# Mutations in a minibinder designed against a Treponema 2Fe-2S domain protein

## Starting design

The starting design was an 80-residue minibinder that lay with its second and third helices against the target, a 2Fe-2S iron-sulfur cluster binding domain-containing protein from Treponema sp. All structures and outcomes described here were computed by structure prediction, and none was measured in a laboratory.

Target sequence: MKIQFTLNNKPCLIDSDPSEKLIDVLRRENLSSVKQGCMSTSCGSCYVLLDNKAVASCHIPVGITIGSEIITLEYFSKTDFYSDIMKGFEKAGVSMCGYCNAGKIFLAYEILNILNEPSRDKIKLIAARINDCCVEQNTFINGILYAYSIHFDKEKLRKNGH

Starting binder sequence: MTKEEKKEAIKQLGYKYKEKAEEIENEAKKAYLEILYTQMVKLAEALINNPEDRKELIEMSDSFDAEEAKQFLRELAEIL

Helix 2 ran from target L125 and R129, across target K53, V55 and H59, to target D51, I64 and I66. Helix 3 and the following loop covered target M1, P18, S19 and P61. Each variant was built on, and compared with, the best design up to that point, called the reference.

## L43A and F64A

The L43A/F64A variant was predicted to bind about as tightly as the reference, which remained the starting design. In helix 2, L43 had rested on target I66, whereas alanine only grazed target G63 and I64. In the loop, alanine lost the packing of F64 against target P61 and I64. Neither large side chain appeared essential.

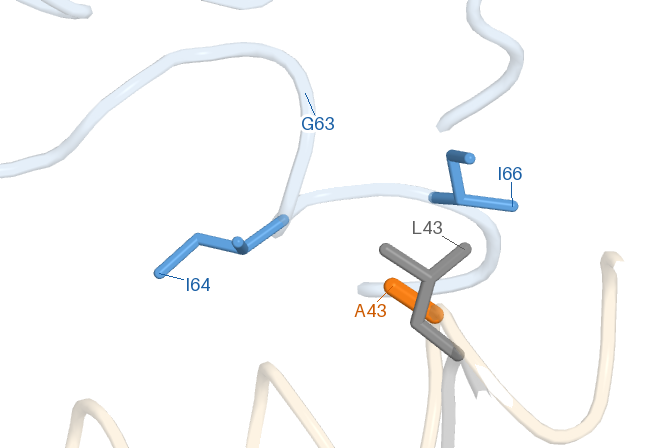
L43A beside target G63, I64 and I66, with the old side chain gray, the new one orange and target residues blue. Each close-up shows one of several predicted models, with close polar atoms joined by dashes; the text counts only contacts that most of the models share.

## E27R and S63D

Against the target, E27R/S63D performed far worse than the reference in the prediction. E27 in helix 2 had touched target L125, while S63 in helix 3 had met target S19 and P61 and formed a backbone hydrogen bond with target K21. The variant could not be placed reliably, so the effect of each new charge remained unknown.

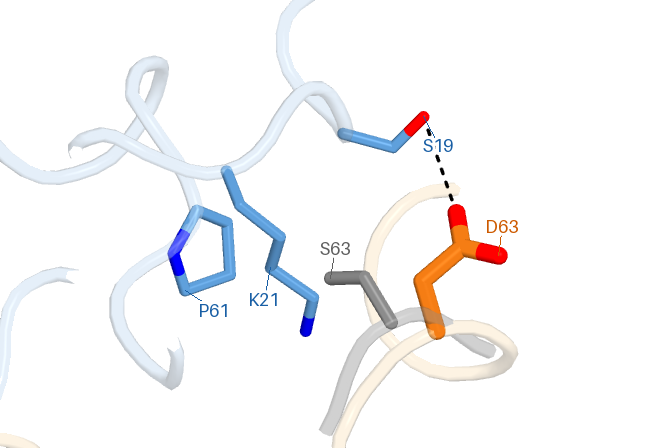
S63D with target S19, K21 and P61.

## E27R and K42L

With E27R and K42L, predicted binding deteriorated sharply, and no dependable binding arrangement emerged. Leucine could not keep the salt bridge from K42 in helix 2 to target D51, and R27 put a positive charge near target R129. Either change could have been responsible.

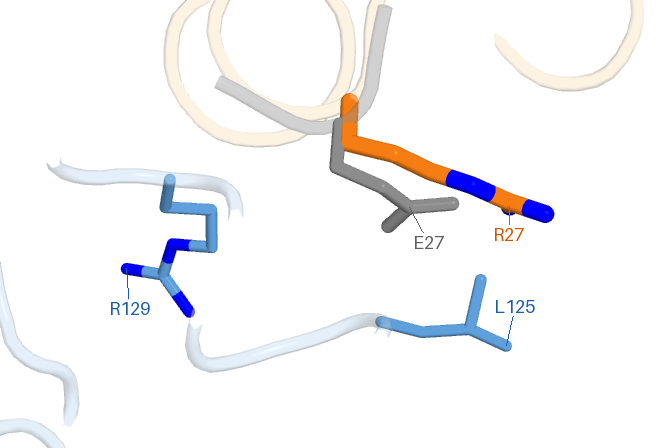
E27R with target L125 and R129.

## M60F and D65G

The M60F/D65G variant was expected to bind less tightly than the reference. F60 in helix 3 retained the methionine's contacts with target P18, G63 and I64 and also reached target S19 and P61. In the loop, glycine lost the packing and hydrogen bond between D65 and target H59. That loss, or a poor fit of the rigid ring, may have outweighed the wider contact.

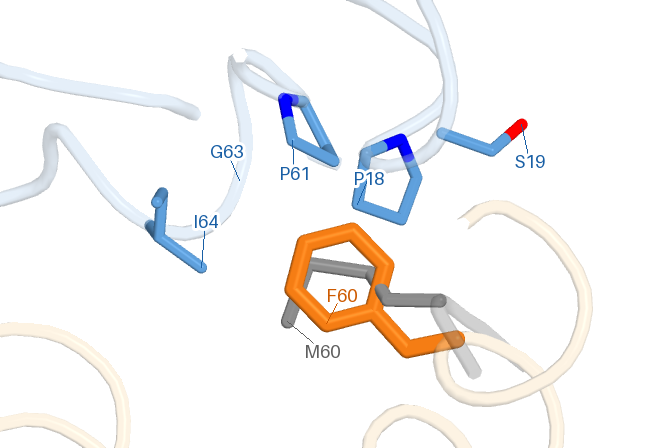
M60F among target P18, S19, P61, G63 and I64.

## K42I and L43F

K42I/L43F performed worse than the reference in the model. F43 spread beyond target I66 to M1, G63 and I64, but I42 found no stable partner, and binder Q39 lost its hydrogen bond to target S68. The extra nonpolar contact apparently did not compensate for giving up the salt bridge to target D51.

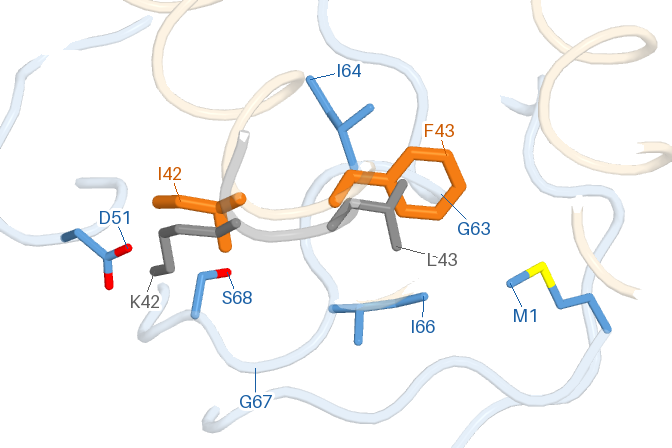
L43F and K42I near target M1, D51, I64, I66 and S68.

## K42R and E56Y

Predicted binding improved with K42R and E56Y, and this variant became the reference. Arginine kept the salt bridge to target D51, and its broader charged group also lay against target G67 and hydrogen-bonded to its backbone. In helix 3, Y56 extended the glutamate's contact with target M1 to P18, a nonpolar surface suited to a ring. Both mutations may have helped, although binder Q39 lost its hydrogen bonds to target D51 and S68.

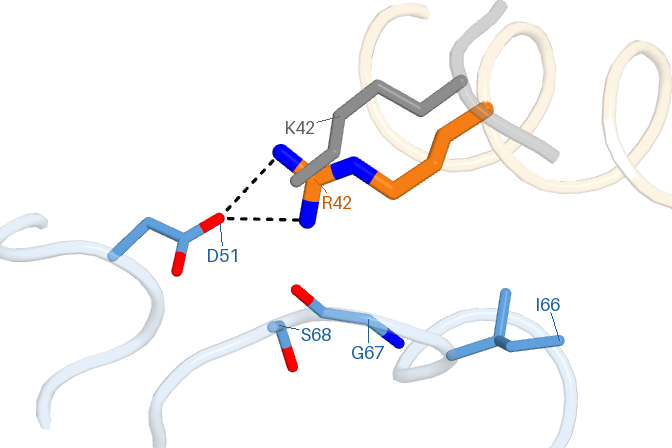
K42R with target D51, I66, G67 and S68.

## Y32D and D65Y

The Y32D/D65Y variant was modelled as a weaker binder than the reference. Y32 in helix 2 had covered target H59 and I60 and hydrogen-bonded to the H59 backbone, but the short aspartate made no lasting contact. Nor did Y65, although D65 had only brushed target H59 in this reference. The loss at position 32 therefore seemed the likelier cause.

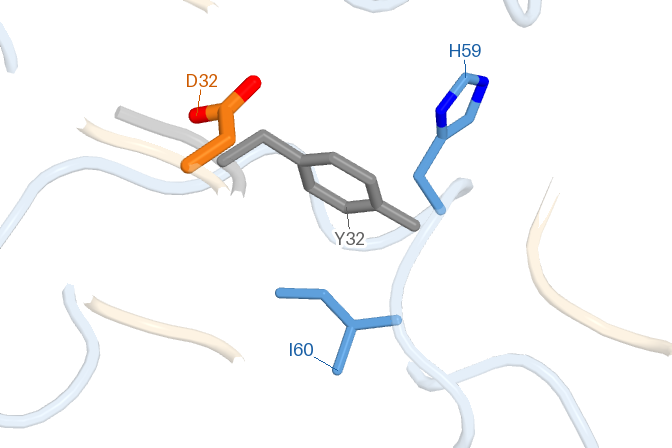
Y32D beside target H59 and I60.

## E27R and A28V

In the prediction, E27R/A28V fared much worse than the reference. E27 had lain only loosely against target L125 and R129, and R27 packed on L125. V28, also in helix 2, kept the alanine's contact with target R129, but binder A31 lost its own. Repulsion between the arginines was plausible, though these modest contact changes did not explain so large a decline.

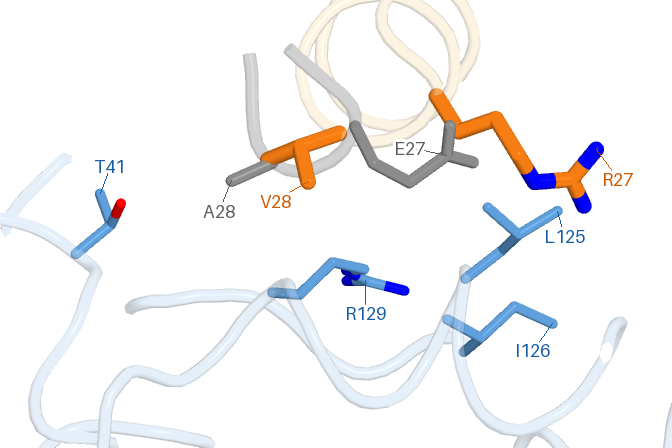
E27R and A28V near target T41, L125 and R129.

## Y32M and Q39E

Predicted binding held steady with Y32M and Q39E, and the reference was kept. M32 still touched target H59 but lost its backbone hydrogen bond and the contact with target I60. In helix 2, Q39 had packed on target L50 and I64 and hydrogen-bonded to the I64 backbone; E39 kept only L50 and brought a like charge against target D51. Binder L43 left target I66, while R42 traded target G67 for backbone hydrogen bonds to I64 and I66, perhaps offsetting the losses.

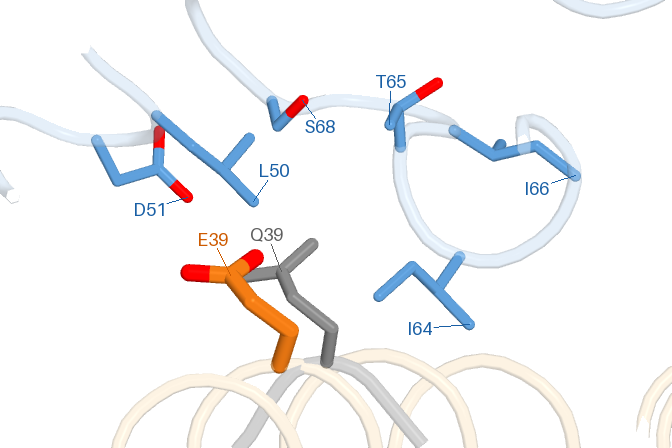
Q39E with target L50, D51, I64 and I66.

## E27N and A28W

The E27N/A28W variant was predicted to bind far less tightly than the reference. N27 was as marginal to target L125 and R129 as glutamate had been. W28 kept the contact with target R129 and added T41, and binder Q39 regained a hydrogen bond to target D51. The contacts did not account for the result; the missing negative charge or the tryptophan's bulk may have mattered.

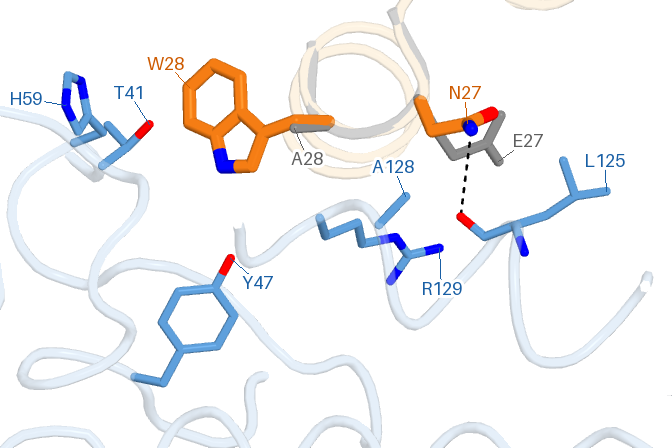
A28W and E27N near target T41, L125 and R129.

## R42F and M60Y

R42F/M60Y performed far worse than the reference computationally and yielded no trustworthy complex. Phenylalanine could supply neither the arginine's salt bridge to target D51 nor its hydrogen bond to target G67. Tyrosine replaced a flexible methionine against target P18, G63 and I64, where its ring may have fitted poorly.

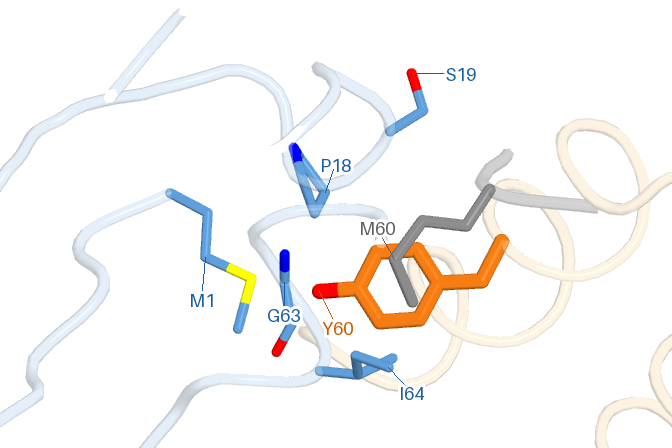
M60Y with target M1, P18, S19, G63 and I64.

## E27N and F64K

With E27N and F64K, predicted binding fell steeply, and the binder's position was uncertain. E27 had only skirted target L125 and R129, and F64 had packed on target P61. Because alanine had been tolerated at position 64, losing that ring was an unlikely sole cause. Adding lysine there or removing the charge of E27 remained possible explanations.

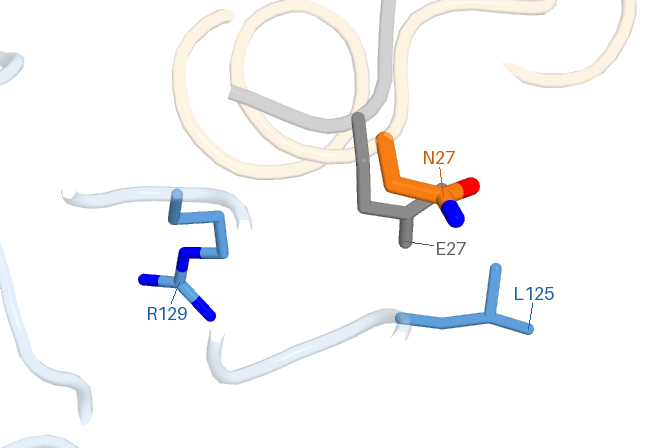
E27N beside target L125 and R129.

## I35L and Y56S

The I35L/Y56S variant was expected to bind more weakly than the reference. In helix 2, I35 had spanned target K53 and V55, whereas the differently branched leucine met only V55. S56 retained target P18 but lost the tyrosine's contact with M1. Reduced coverage at either site could explain the decline.

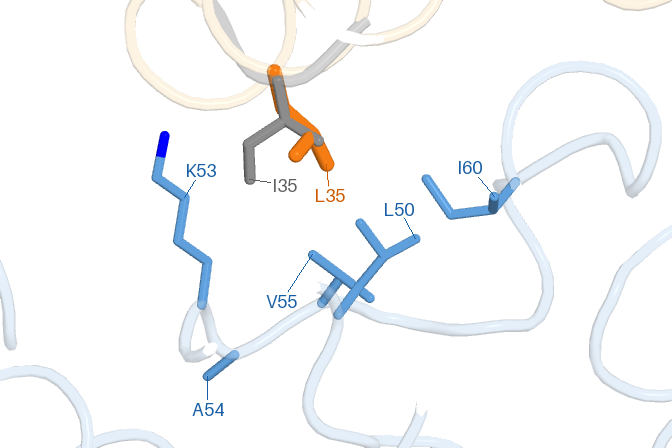
I35L with target L50, K53, V55 and I60.

## L43F and M60H

Against the target, L43F/M60H did worse than the reference in the model. F43 again reached target M1, G63 and I64 as well as I66, but the more polar H60 lost the methionine's hold on target P18, G63 and I64. Binder Y56 lost target M1, and S63 lost its bond to target K21. New contacts from binder Q39, F64 and D65 apparently did not make up for these losses.

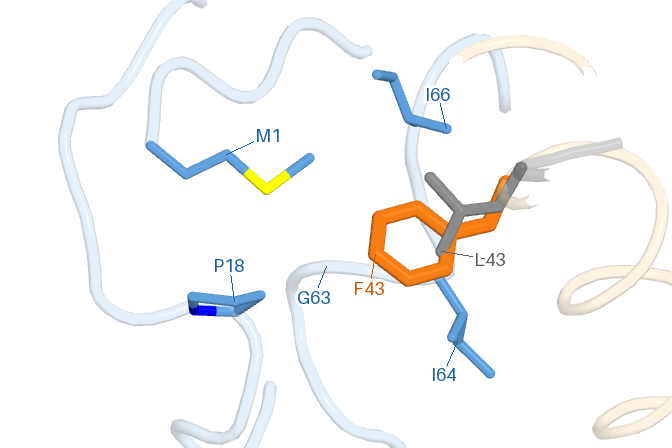
L43F among target M1, P18, G63, I64 and I66.

## A28K and Q39L

Predicted binding strengthened with A28K and Q39L, which were carried forward in a new reference. Lysine kept the alanine's contact with target R129 and was long enough to hydrogen-bond to target T41, S42 and the S40 backbone. L39 gave up the glutamine's hydrogen bond to the target I64 backbone but still packed on L50 and I64, nonpolar partners suited to leucine. Binder E27 also gained a salt bridge to target R129, R42 a hydrogen bond to target S68, and L43 contact with target I64. The gain could not be assigned to either mutation alone.

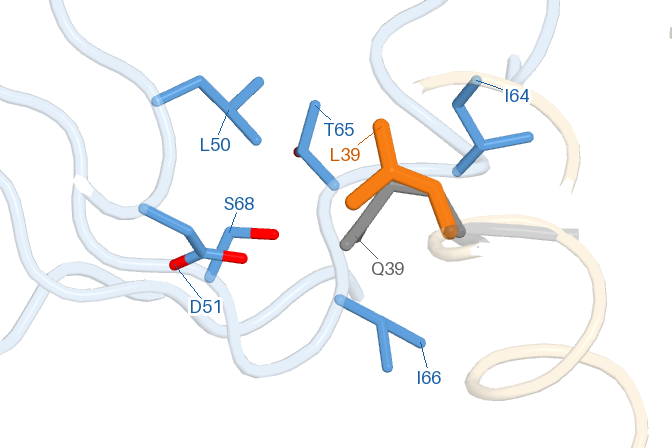
Q39L with target L50, D51, I64 and S68.

## Y32F and E59N

The Y32F/E59N variant was predicted to bind less tightly than the reference. F32 packed on target H59 and I60 but lost the hydrogen bond to the H59 backbone. In helix 3, N59 removed a like charge near target D17, but lost the backbone hydrogen bond from E59 to target S19 and barely met that residue. The lost bonds may have contributed, although the earlier Y32M variant had shed the H59 bond without a net predicted cost.

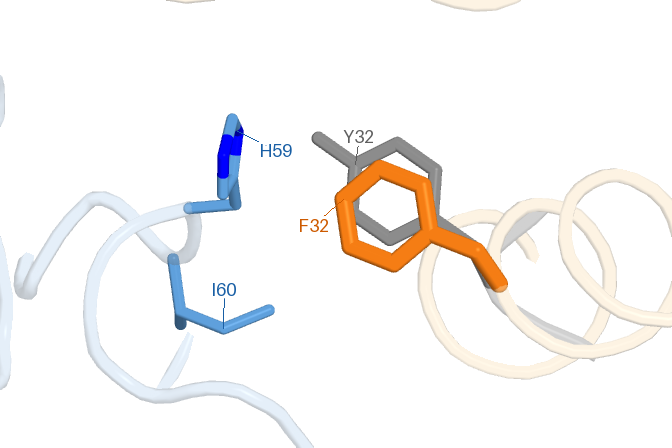
Y32F beside target H59 and I60.

## A31F and M60I

A31F/M60I outperformed the reference in the prediction and replaced it. In helix 2, A31 had touched only target R129, whereas F31 also reached target K53, V55 and E110, plausibly filling space along their side-chain carbons. I60 kept target P18, G63 and I64 and added P61. Binder Y32 moved from target H59 to T41 and V55, K28 gained a hydrogen bond to the target R129 backbone, and E27 lost its salt bridge. Fuller packing at either mutated site may have driven the gain.

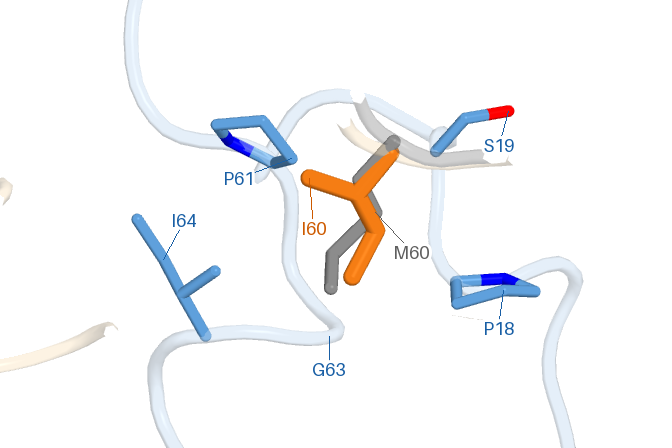
M60I among target P18, S19, P61, G63 and I64.

## Final design

This last variant was the best overall, carrying A28K, A31F, Q39L, K42R, E56Y and M60I. Its interface was modelled with confidence, and it was predicted to bind far better than the starting design.

Final binder sequence: MTKEEKKEAIKQLGYKYKEKAEEIENEKKKFYLEILYTLMVRLAEALINNPEDRKYLIEISDSFDAEEAKQFLRELAEIL

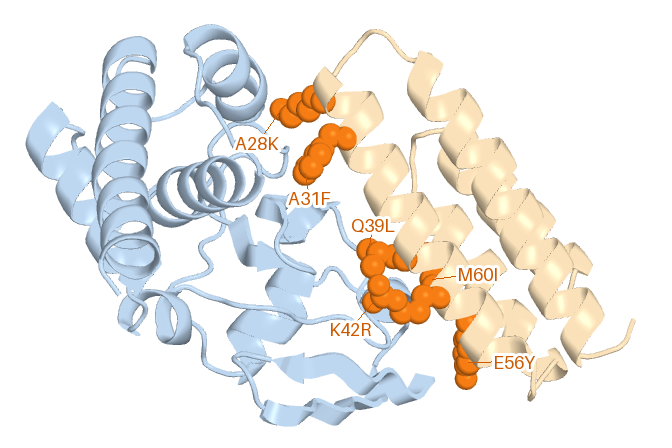
The final complex, with the target pale blue, the binder pale orange and side chains that differ from the start as orange spheres.

## What the predictions favored

The predictions favored nonpolar packing flanked by polar anchors, though mutations were always paired and individual roles were inferred. In binder helix 2, they favored lysine at 28 reaching target T41, phenylalanine at 31 between target V55 and R129, and tyrosine at 32 and isoleucine at 35 along the target K53–A56 strand. Leucines at 39 and 43 covered target L50, I64 and I66, and arginine at 42 paired with target D51. In helix 3, tyrosine at 56 spanned target M1 and P18, and isoleucine at 60 sat among target P18, P61, G63 and I64.

The changes to avoid were nonpolar residues at binder position 42, aromatic rings at 43 or 60, a short acid at 32, and replacing E27 with arginine or asparagine. Every variant that altered E27 was predicted to be far worse, even though that residue made no notable contact in the final complex.